Changing a nanobody against a DUF4440 domain-containing protein

A phenylalanine on one strand of the target, a DUF4440 domain-containing protein, lies where the binding loops of the starting nanobody converge. Every structure and binding effect described here is predicted by computation, not measured.

Target sequence: MGEQAVVELVQRWAEVERTGDVDAYGEILDEDFRGIGPVGFVLDGEQWAARHRNGLRNEEFTVSDQRVRTFGDTAIVEAVQRQRTFAMGHESSGSFRVAVVAVRRDSRWVIANVQFSGPLIAPGEKPAFVRTTEG

Starting binder: QVQLVESGGALVQPGGSLRLSCAASGFTYDIYLMRWYRQAPGKEREWVAGIFSTDGLKSYEDSVKGRFTISRDDARNTVYLQMNSLKPEDTAVYYCAKDVLVTLFTVIRYWGQGTQVTVSS

In silico complex, binder last:
């Protein structure tokens, strides 16, 4: 019951990110939301929404392979995230591990945190450290 | 269009103090990491201090900890470097750099033109 609602919440978040429909954030993000990108910036909900108002476009934004763990009124979702993103004349495309923390408020699940880690190493790519054993 | 302008560089005696300023203009969206760098003659440019716009987290290179303080004035779009207990080894051109977050994982860096700090008797 809670697991399916959390899966649906995360899919709704991915659709909001894809479309840039920032008005929908009020129904899916906690009032104390924090988003952490892979370069280390921590953004609140207003800063998160401002990315879209400043012209960020996601031509793709998907979340797959969700694994949900529930701890009372808290859930942690680990997933694979993909994007094809354009902003300020730059393309930022890639895949990431994402962790999403959802909390239950008034019988509704909302997202309290997202954390990106990556980008993922594509199949067939060598990690940088493997390539440097000889120099 | 976009511009960073450092000021406050001067000639000062050992043990003295200076405050450098880095004023930013022309930026329309402003989630950033502001950093100070310095470059002494014949040396590589080295990082000195940094501050995140989002949560104000500060960091310093070990040789300046306790002597230098980075701060910012959001209303003025200006970042400061307060330099106390200056030593001859602090002599360098000081640059500010602004790393603007464009997407969650793409950052564009902008540089100022630098301000000269000279510590000598």
């Amino acid at each position: 019951m809670g697991e399916q609602a959390v899966v649906e919440l995360v899919q709704r978040w991915a659709e909001v990110e894809r479309t840039g429909d920032v008005d929908a954030y009020g129904e899916i993000l906690d009032e104390d939301f924090r988003g952490i990108g892979p370069v280390g910036f921590v953004l609140d909900g207003e800063q998160w929404a401002a990315r879209h108002r400043n012209g960020l476009r996601n031509e793709e934004f998907t979340v797959s392979d969700q694994r949900v763990r529930t701890f009372g009124d808290t859930a942690i979702v680990e997933a694979v995230q993909r994007q094809r993103t354009f902003a300020m004349g730059h393309e930022s495309s890639g895949s990431f591990r994402v962790a999403v923390v959802a909390v239950r408020r008034d019988s509704r699940w909302v997202i309290a945190n997202v954390q990106f880690s990556g980008p993922l190493i594509a199949p067939g790519e060598k990690p940088a450290f493997v390539r440097t054993t000889e120099g | 269009q976009v511009q960073l302008v450092e000021s406050g560089g001067a000639l000062v005696q050992p043990g003295g103090s200076l405050r450098l300023s880095c004023a930013a203009s022309g930026f329309t969206y402003d989630i950033y990491l502001m950093r100070w760098y310095r470059q002494a003659p014949g040396k590589e440019r080295e990082w000195v201090a940094g501050i995140f716009s989002t949560d104000g987290l500060k960091s310093y290179e070990d040789s300046v900890k306790g002597r230098f303080t980075i701060s910012r004035d959001d209303a003025r779009n200006t970042v400061y470097l307060q330099m106390n207990s200056l030593k001859p080894e602090d002599t360098a051109v000081y640059y500010c750099a602004k790393d603007v977050l464009v997407t969650l994982f793409t950052v564009i860096r902008y540089w100022g033109q630098g301000t000269q700090v000279t510590v000598s008797s």

That residue is target Phe41, and the loops around it are the binder's CDR1, CDR2 and CDR3. Numbering runs sequentially along each chain and follows no antibody scheme. Mutations are always in the binder, and each round is made on, and compared with, the parent: the best design so far.

Round 1. Could Tyr29Asn/Phe52Tyr give the binder a tighter hold on the target? Tyr29 in CDR1 rests against target Asn54, and Phe52 in CDR2 against target Phe41.

Result: Yes, a tighter hold is predicted, and this variant becomes the parent. Asn29 keeps its contact with target Asn54 and adds a hydrogen bond, as amides readily do, while Tyr52 covers target Gly40 as well as Phe41. Either mutation could account for the gain.

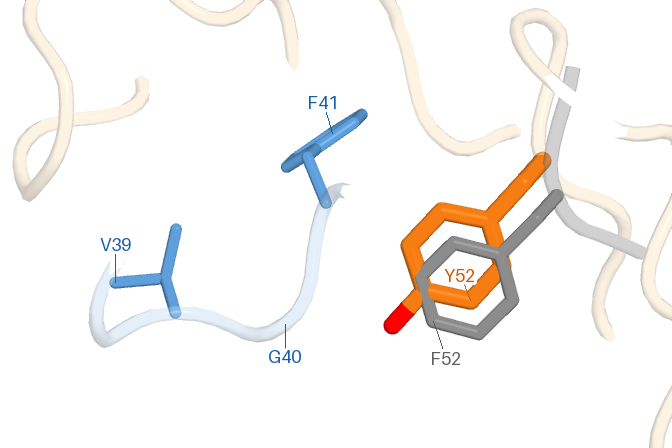
Phe52Tyr, with the old side chain gray, the new one orange, and target Val39, Gly40 and Phe41 blue. Dashes in these pictures mark polar contacts in a single prediction; some don't hold up in repeat predictions, and the text doesn't count them.

Round 2. How would binding shift if the binder took on Tyr52Val/Phe105Asn? Tyr52 covers target Gly40 and Phe41; Phe105 in CDR3 sits among target Pro38, Gln83, Ser92, Ser93 and Phe96.

Result: It is predicted to weaken, so the parent stays. Val52 loses target Gly40, probably for lack of reach. Asn105 retains target Pro38 and Phe96 and hydrogen-bonds to Ser92, but gives up Gln83 and Ser93. The two effects cannot be separated here.

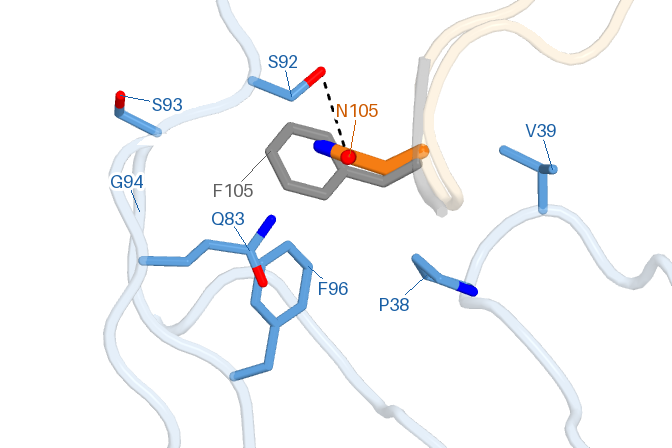
Phe105Asn beside target Pro38, Ser92 and Phe96.

Round 3. What happens to binding when the binder carries Ile31His/Leu33Asp? Both CDR1 residues touch target Phe41, and Ile31 also meets target Gln47.

Result: Predicted binding deteriorates sharply, and the variant is dropped. No reliable arrangement of the complex emerges, though polar or charged groups are plausibly poor neighbors for an aromatic face.

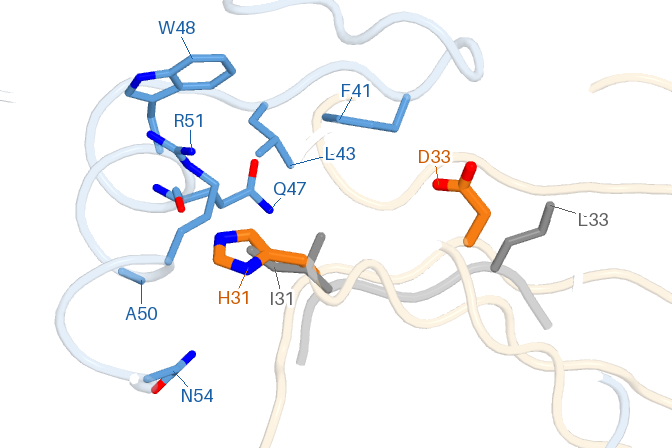
Ile31His/Leu33Asp near target Phe41, Leu43 and Gln47.

Round 4. Would you keep the Thr103Tyr/Leu104Trp variant or drop it? In CDR3, Thr103 touches target Leu56 and Thr85 and hydrogen-bonds to Ser92, while Leu104 nestles among target Gly37, Trp48, Arg51 and Phe116.

Result: Drop it; predicted binding suffers badly. The binder cannot be placed with confidence, so crowding by the larger rings is only an inference.

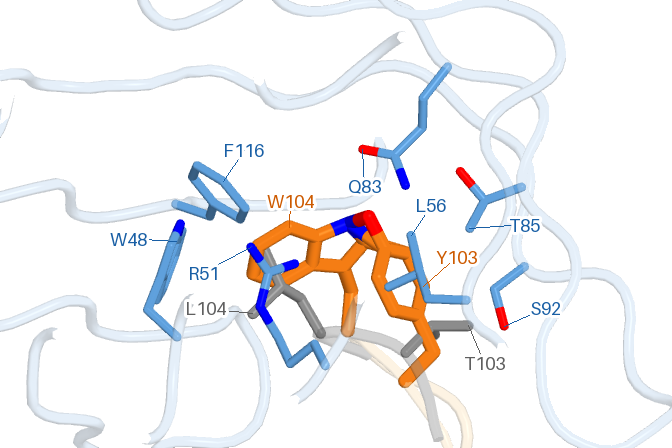
Thr103Tyr/Leu104Trp with target Trp48, Arg51, Ser92 and Phe116.

Round 5. Does Asn29Arg/Phe105Leu represent an improvement in binding? Asn29 hydrogen-bonds to target Asn54, and Phe105 occupies the patch around target Pro38 and Phe96.

Result: No, a regression is predicted, and the parent stands. Arg29 only grazes target Asn54, Leu105 loses target Gln83 and Ser93, and binder Thr54 slips off target Gln47. The missing hydrogen bond at position 29 may be part of the cost.

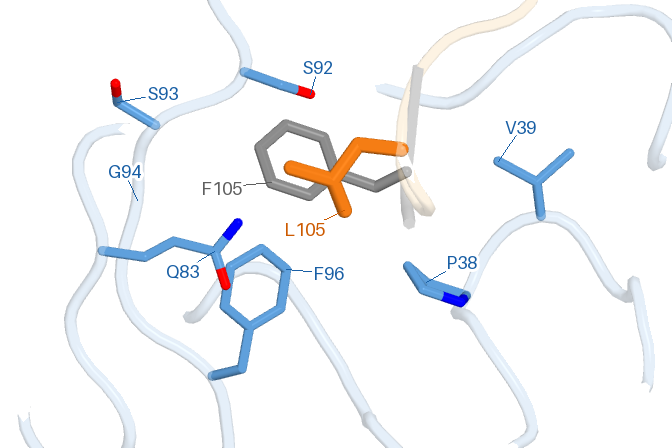
Phe105Leu among target Pro38, Gln83, Ser92 and Phe96.

Round 6. Could Tyr52Leu/Asp99Met tighten the binder's hold? Tyr52 lies over target Gly40 and Phe41, whereas Asp99 in CDR3 just brushes that phenylalanine.

Result: No, the predicted hold is far looser, and neither mutation is kept. Losing the tyrosine ring may contribute, but there is no dependable structure to check.

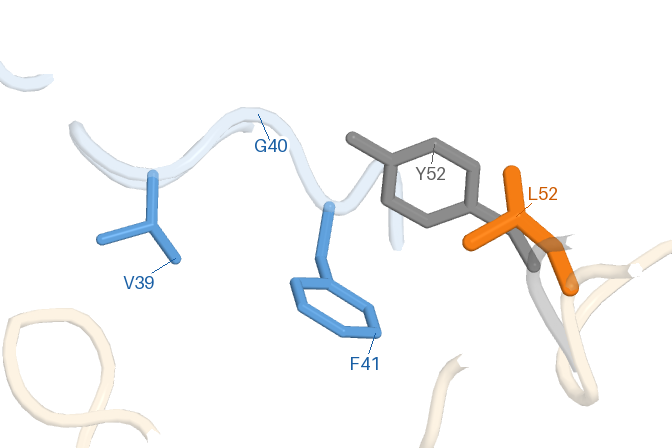
Tyr52Leu next to target Gly40 and Phe41.

Round 7. How would binding shift with Met34Ser/Tyr52Trp? Met34 in CDR1 has no lasting contact with the target, while Tyr52 meets target Gly40 and Phe41.

Result: It is expected to weaken, leaving the parent in place. Trp52 keeps the same partners and Ser34 still has none, though binder Phe105 loses target Gln83. These contacts explain little; position 34 usually faces a nanobody's core, so serine might support the loops less well.

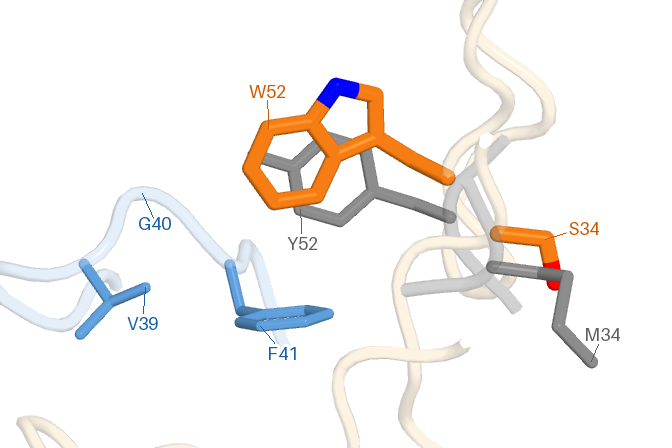
Met34Ser/Tyr52Trp, shown with target Val39, Gly40 and Phe41.

Round 8. What happens to binding when CDR3 carries Leu101Trp/Thr106Tyr? Leu101 leans on target Phe41, and Thr106 hydrogen-bonds to target Ser92.

Result: Computed binding deteriorates greatly, and the pair is discarded. The new contacts are uncertain; one or both rings may be too bulky for the loop to settle.

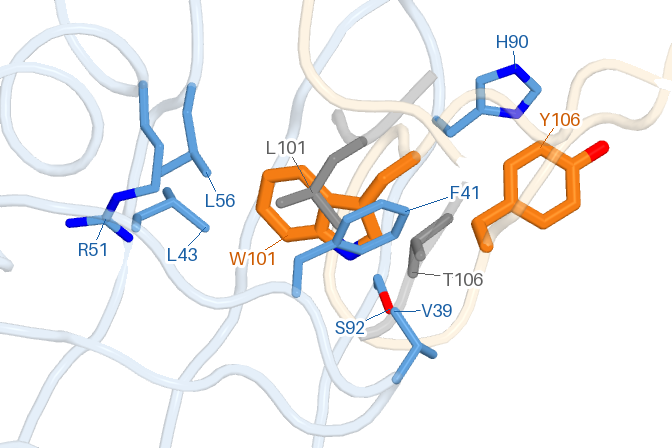
Leu101Trp/Thr106Tyr near target Phe41, His90 and Ser92.

Round 9. Would you keep or drop Leu33Asp/Thr106Ser? Leu33 touches target Phe41, and Thr106 bonds to target Ser92.

Result: Drop it; predicted binding suffers. Both new residues preserve those contacts, and binder Val107 even gains backbone hydrogen bonds to target Arg131 and Thr133, although binder Asn29 fits less closely against target Asn54. A charged aspartate against the phenylalanine ring is a plausible penalty, consistent with round 3.

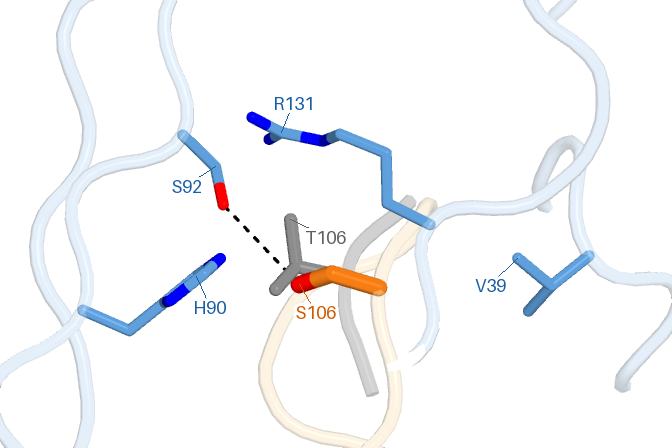
Thr106Ser beside target His90, Ser92 and Arg131.

Round 10. Does Asp99Glu/Leu101Val/Leu104Asn improve binding? Asp99 skims target Phe41, Leu101 presses against it, and Leu104 sits in the pocket lined by target Trp48 and Phe116.

Result: No, a large regression is predicted, and the parent remains. The complex is too uncertain to read, but a polar amide in that largely hydrophobic pocket is one suspect.

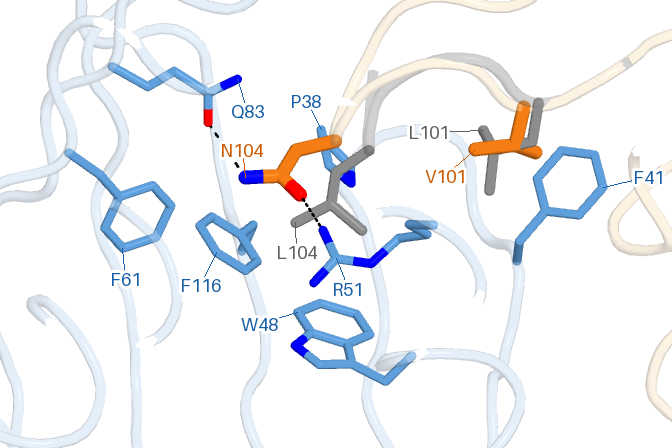
Leu101Val/Leu104Asn with target Phe41, Trp48 and Phe116.

Round 11. Could Tyr52Trp/Val102Pro give a tighter hold? Tyr52 contacts target Gly40 and Phe41, and Val102 in CDR3 contacts target Ala87 and Met88.

Result: No, the modelled hold is much looser, with no trustworthy placement, so the variant is set aside. Trp52 still allowed a defined complex in round 7, which suggests that proline's rigid backbone disturbs CDR3.

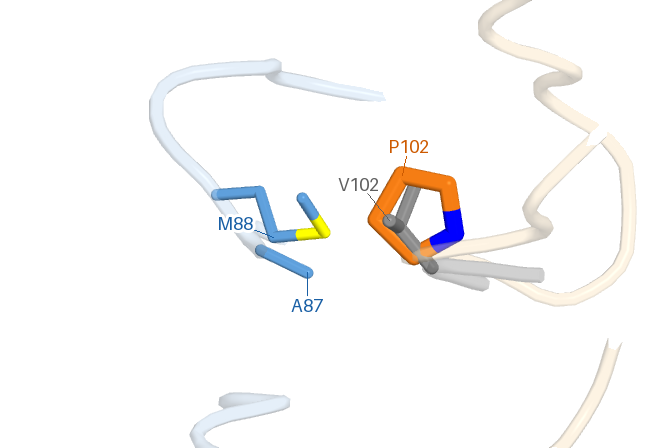
Val102Pro next to target Ala87 and Met88.

Round 12. How would binding shift if the binder took on Val102Ala/Thr106Arg? Val102 rests on target Ala87 and Met88, and Thr106 hydrogen-bonds to target Ser92.

Result: It is predicted to strengthen, making this the new parent. Arg106 lies along target His90 and hydrogen-bonds to Ser92 and Thr133. Ala102 keeps only target Met88, which binder Val100 and Ile108 now also touch, while binder Thr103 loses its bond to target Ser92. Arginine's reach, a closer fit around the methionine, or both may be responsible.

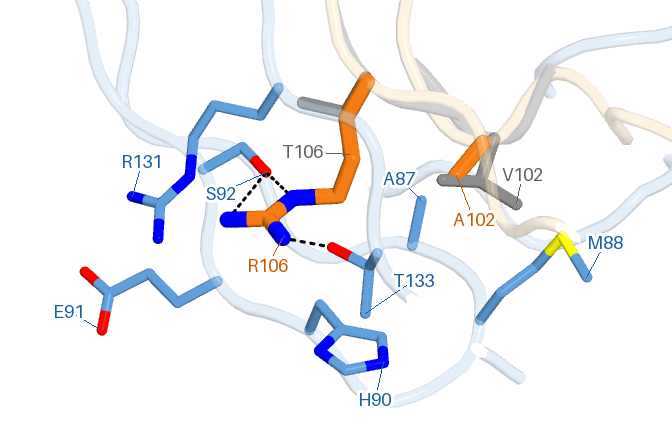
Val102Ala/Thr106Arg among target Met88, His90, Ser92 and Thr133.

Round 13. What happens to binding with Ile31Leu/Phe105Asp/Ile108Lys? Ile31 meets target Phe41 and Gln47, Phe105 fills the patch around target Pro38 and Phe96, and Ile108 in CDR3 touches target Met88 and His90.

Result: Predicted binding improves, and all three mutations enter the parent. Asp105 retains target Pro38 and Phe96 and hydrogen-bonds to Ser92, while binder Arg106 trades that serine for the backbone of target Glu91. Leu31 keeps only target Gln47, Lys108 keeps only target Met88, and binder Ala102 gains target Ala87. Rearranged hydrogen bonds may outweigh the lost packing, but no single mutation can take the credit.

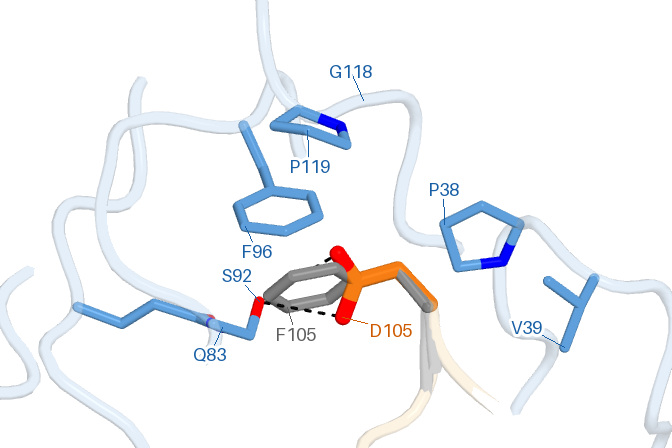
Phe105Asp beside target Pro38, Ser92 and Phe96.

Round 14. Would you keep Asn29Tyr/Tyr52Phe/Lys108Ile, which restores the starting residues at these positions? Asn29 bonds to target Asn54, Tyr52 covers target Gly40 and Phe41, and Lys108 touches target Met88.

Result: Drop it; computed binding suffers. Phe52 keeps both partners, Tyr29 adds target Met88, Ile108 adds target His90, and CDR3 gains hydrogen bonds elsewhere. However, the bonds to target Asn54 and Glu91 disappear, and they may matter more than the additions.

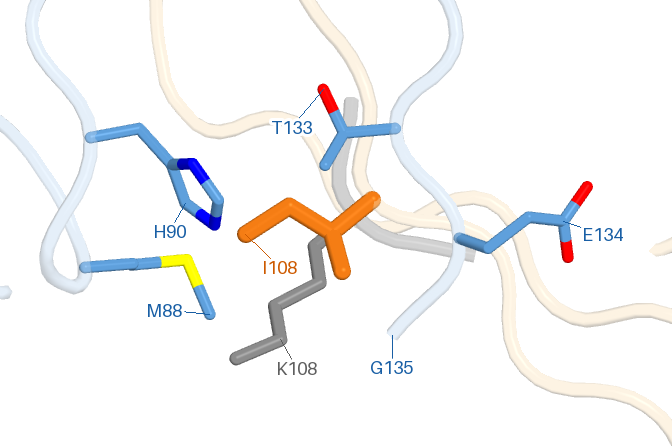
Lys108Ile near target Met88 and His90.

Round 15. Does Thr28His/Leu104Met represent an improvement? Thr28 in CDR1 hardly reaches target Asn54, and Leu104 sits among target Gly37, Trp48, Arg51 and Phe116.

Result: No; predicted binding is about level, so the parent is retained. His28 stays peripheral, Met104 keeps the pocket contacts and adds target Leu43, and binder Tyr52 gains a hydrogen bond to the backbone of target Val39. Flexible, hydrophobic methionine seems an adequate substitute for leucine.

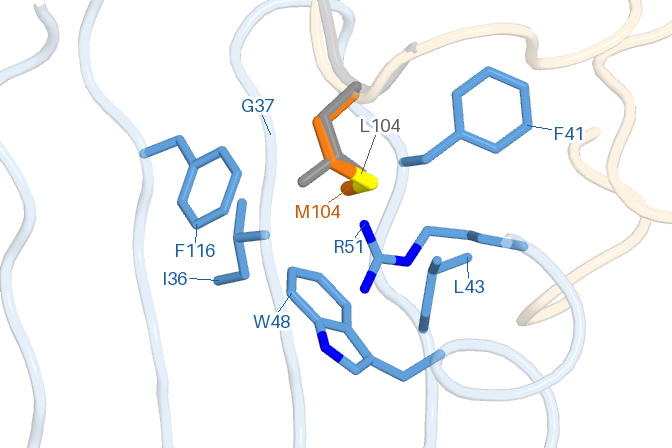
Leu104Met among target Leu43, Trp48, Arg51 and Phe116.

Round 16. Could Thr54Asn/Arg106Tyr tighten the hold? Binder Thr54 in CDR2 touches target Phe41, Leu43 and Gln47, its backbone hydrogen-bonding to that glutamine. Arg106 engages target His90 and the Glu91 backbone.

Result: No, a looser hold is predicted, and the parent stays. The new asparagine bonds to the backbone of target Val42 but leaves Phe41; Tyr106 keeps target His90 without the Glu91 bond. Either loss could explain the decline.

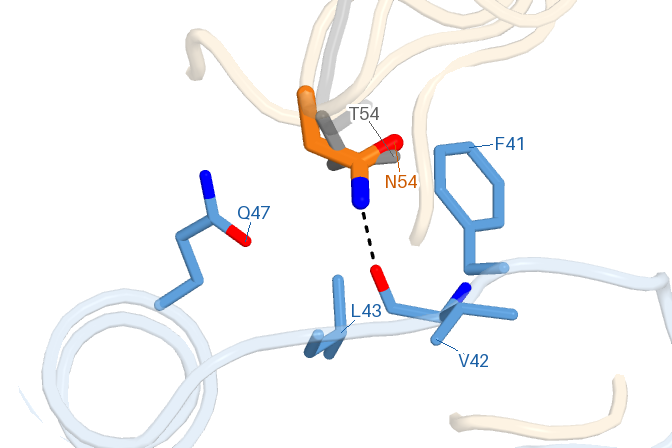
Thr54Asn with target Phe41, Val42, Leu43 and Gln47.

Round 17. How would binding shift with Asn29Thr/Tyr52Met/Val107Thr? Asn29 bonds to target Asn54, Tyr52 covers target Gly40 and Phe41, and Val107 in CDR3 lightly brushes target Val39, Phe41 and His90.

Result: It is expected to weaken greatly, so none is kept. Thr107 remains marginal, Thr29 loses the hydrogen bond, Met52 loses target Gly40, and binder Thr54 parts from target Leu43 and Gln47. CDR1 and CDR2 probably loosen together.

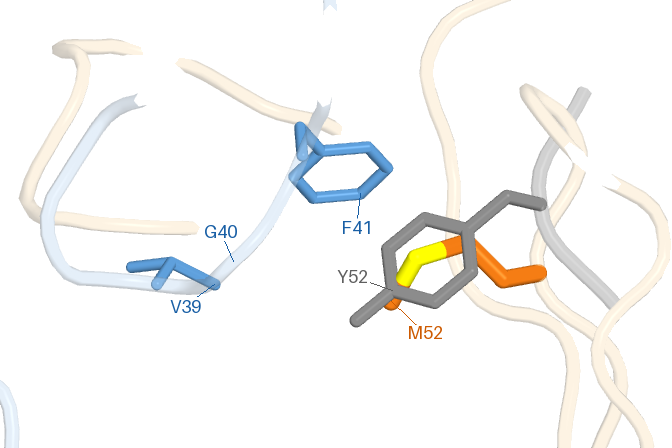
Tyr52Met beside target Gly40 and Phe41.

Round 18. What happens to binding when the binder carries Arg106Ser/Val107Asn? Arg106 lies on target His90 and bonds to the Glu91 backbone, while Val107 only skirts target Val39, Phe41 and His90.

Result: Predicted binding deteriorates, and the parent stands. Both new residues make only glancing contact, although binder Leu31 gains target Arg51. Serine is probably too short to replace arginine's interactions.

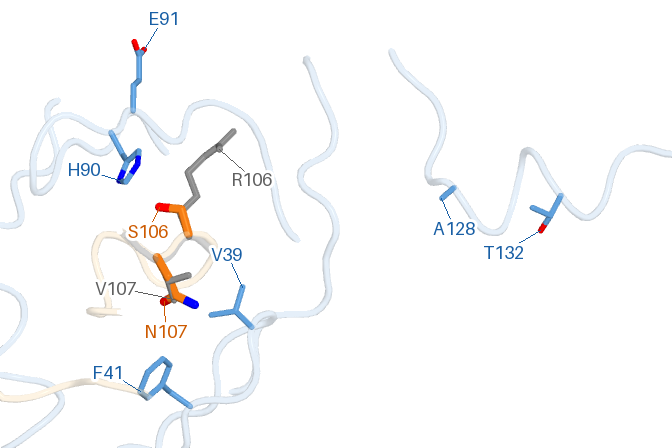
Arg106Ser/Val107Asn near target Val39, His90 and Glu91.

The best design overall comes from round 13. It carries Tyr29Asn/Ile31Leu/Phe52Tyr/Val102Ala/Phe105Asp/Thr106Arg/Ile108Lys and is predicted to bind far better than the start, with a confidently modelled interface.

Final binder: QVQLVESGGALVQPGGSLRLSCAASGFTNDLYLMRWYRQAPGKEREWVAGIYSTDGLKSYEDSVKGRFTISRDDARNTVYLQMNSLKPEDTAVYYCAKDVLATLDRVKRYWGQGTQVTVSS

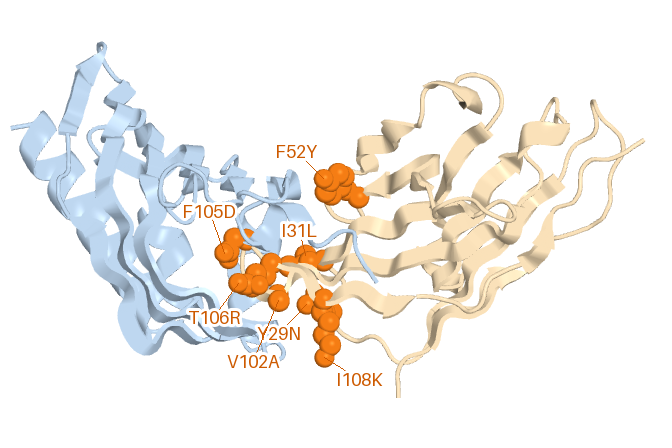
The whole final complex, with the target pale blue, the binder pale orange, and side chains that differ from the start as orange spheres.

The predictions favor a binder that surrounds target Phe41 with uncharged side chains: leucines at 33 and 101, tyrosine at 52 and threonine at 54. They also favor leucine or methionine at binder position 104, in the pocket by target Trp48 and Phe116.

Around this core, the preferred residues form hydrogen bonds: Asn29 to target Asn54, Asp105 to target Ser92, and the long Arg106, lying against target His90, to the Glu91 backbone. A small alanine at 102 suits target Ala87 and Met88.

The predictions disfavor aspartate at 33, replacements for Asn29, Tyr52 or Arg106, proline at 102, asparagine at 104, and large rings at 101, 103 or 104. Because every round combines mutations, each of these preferences is an inference from the combinations tried.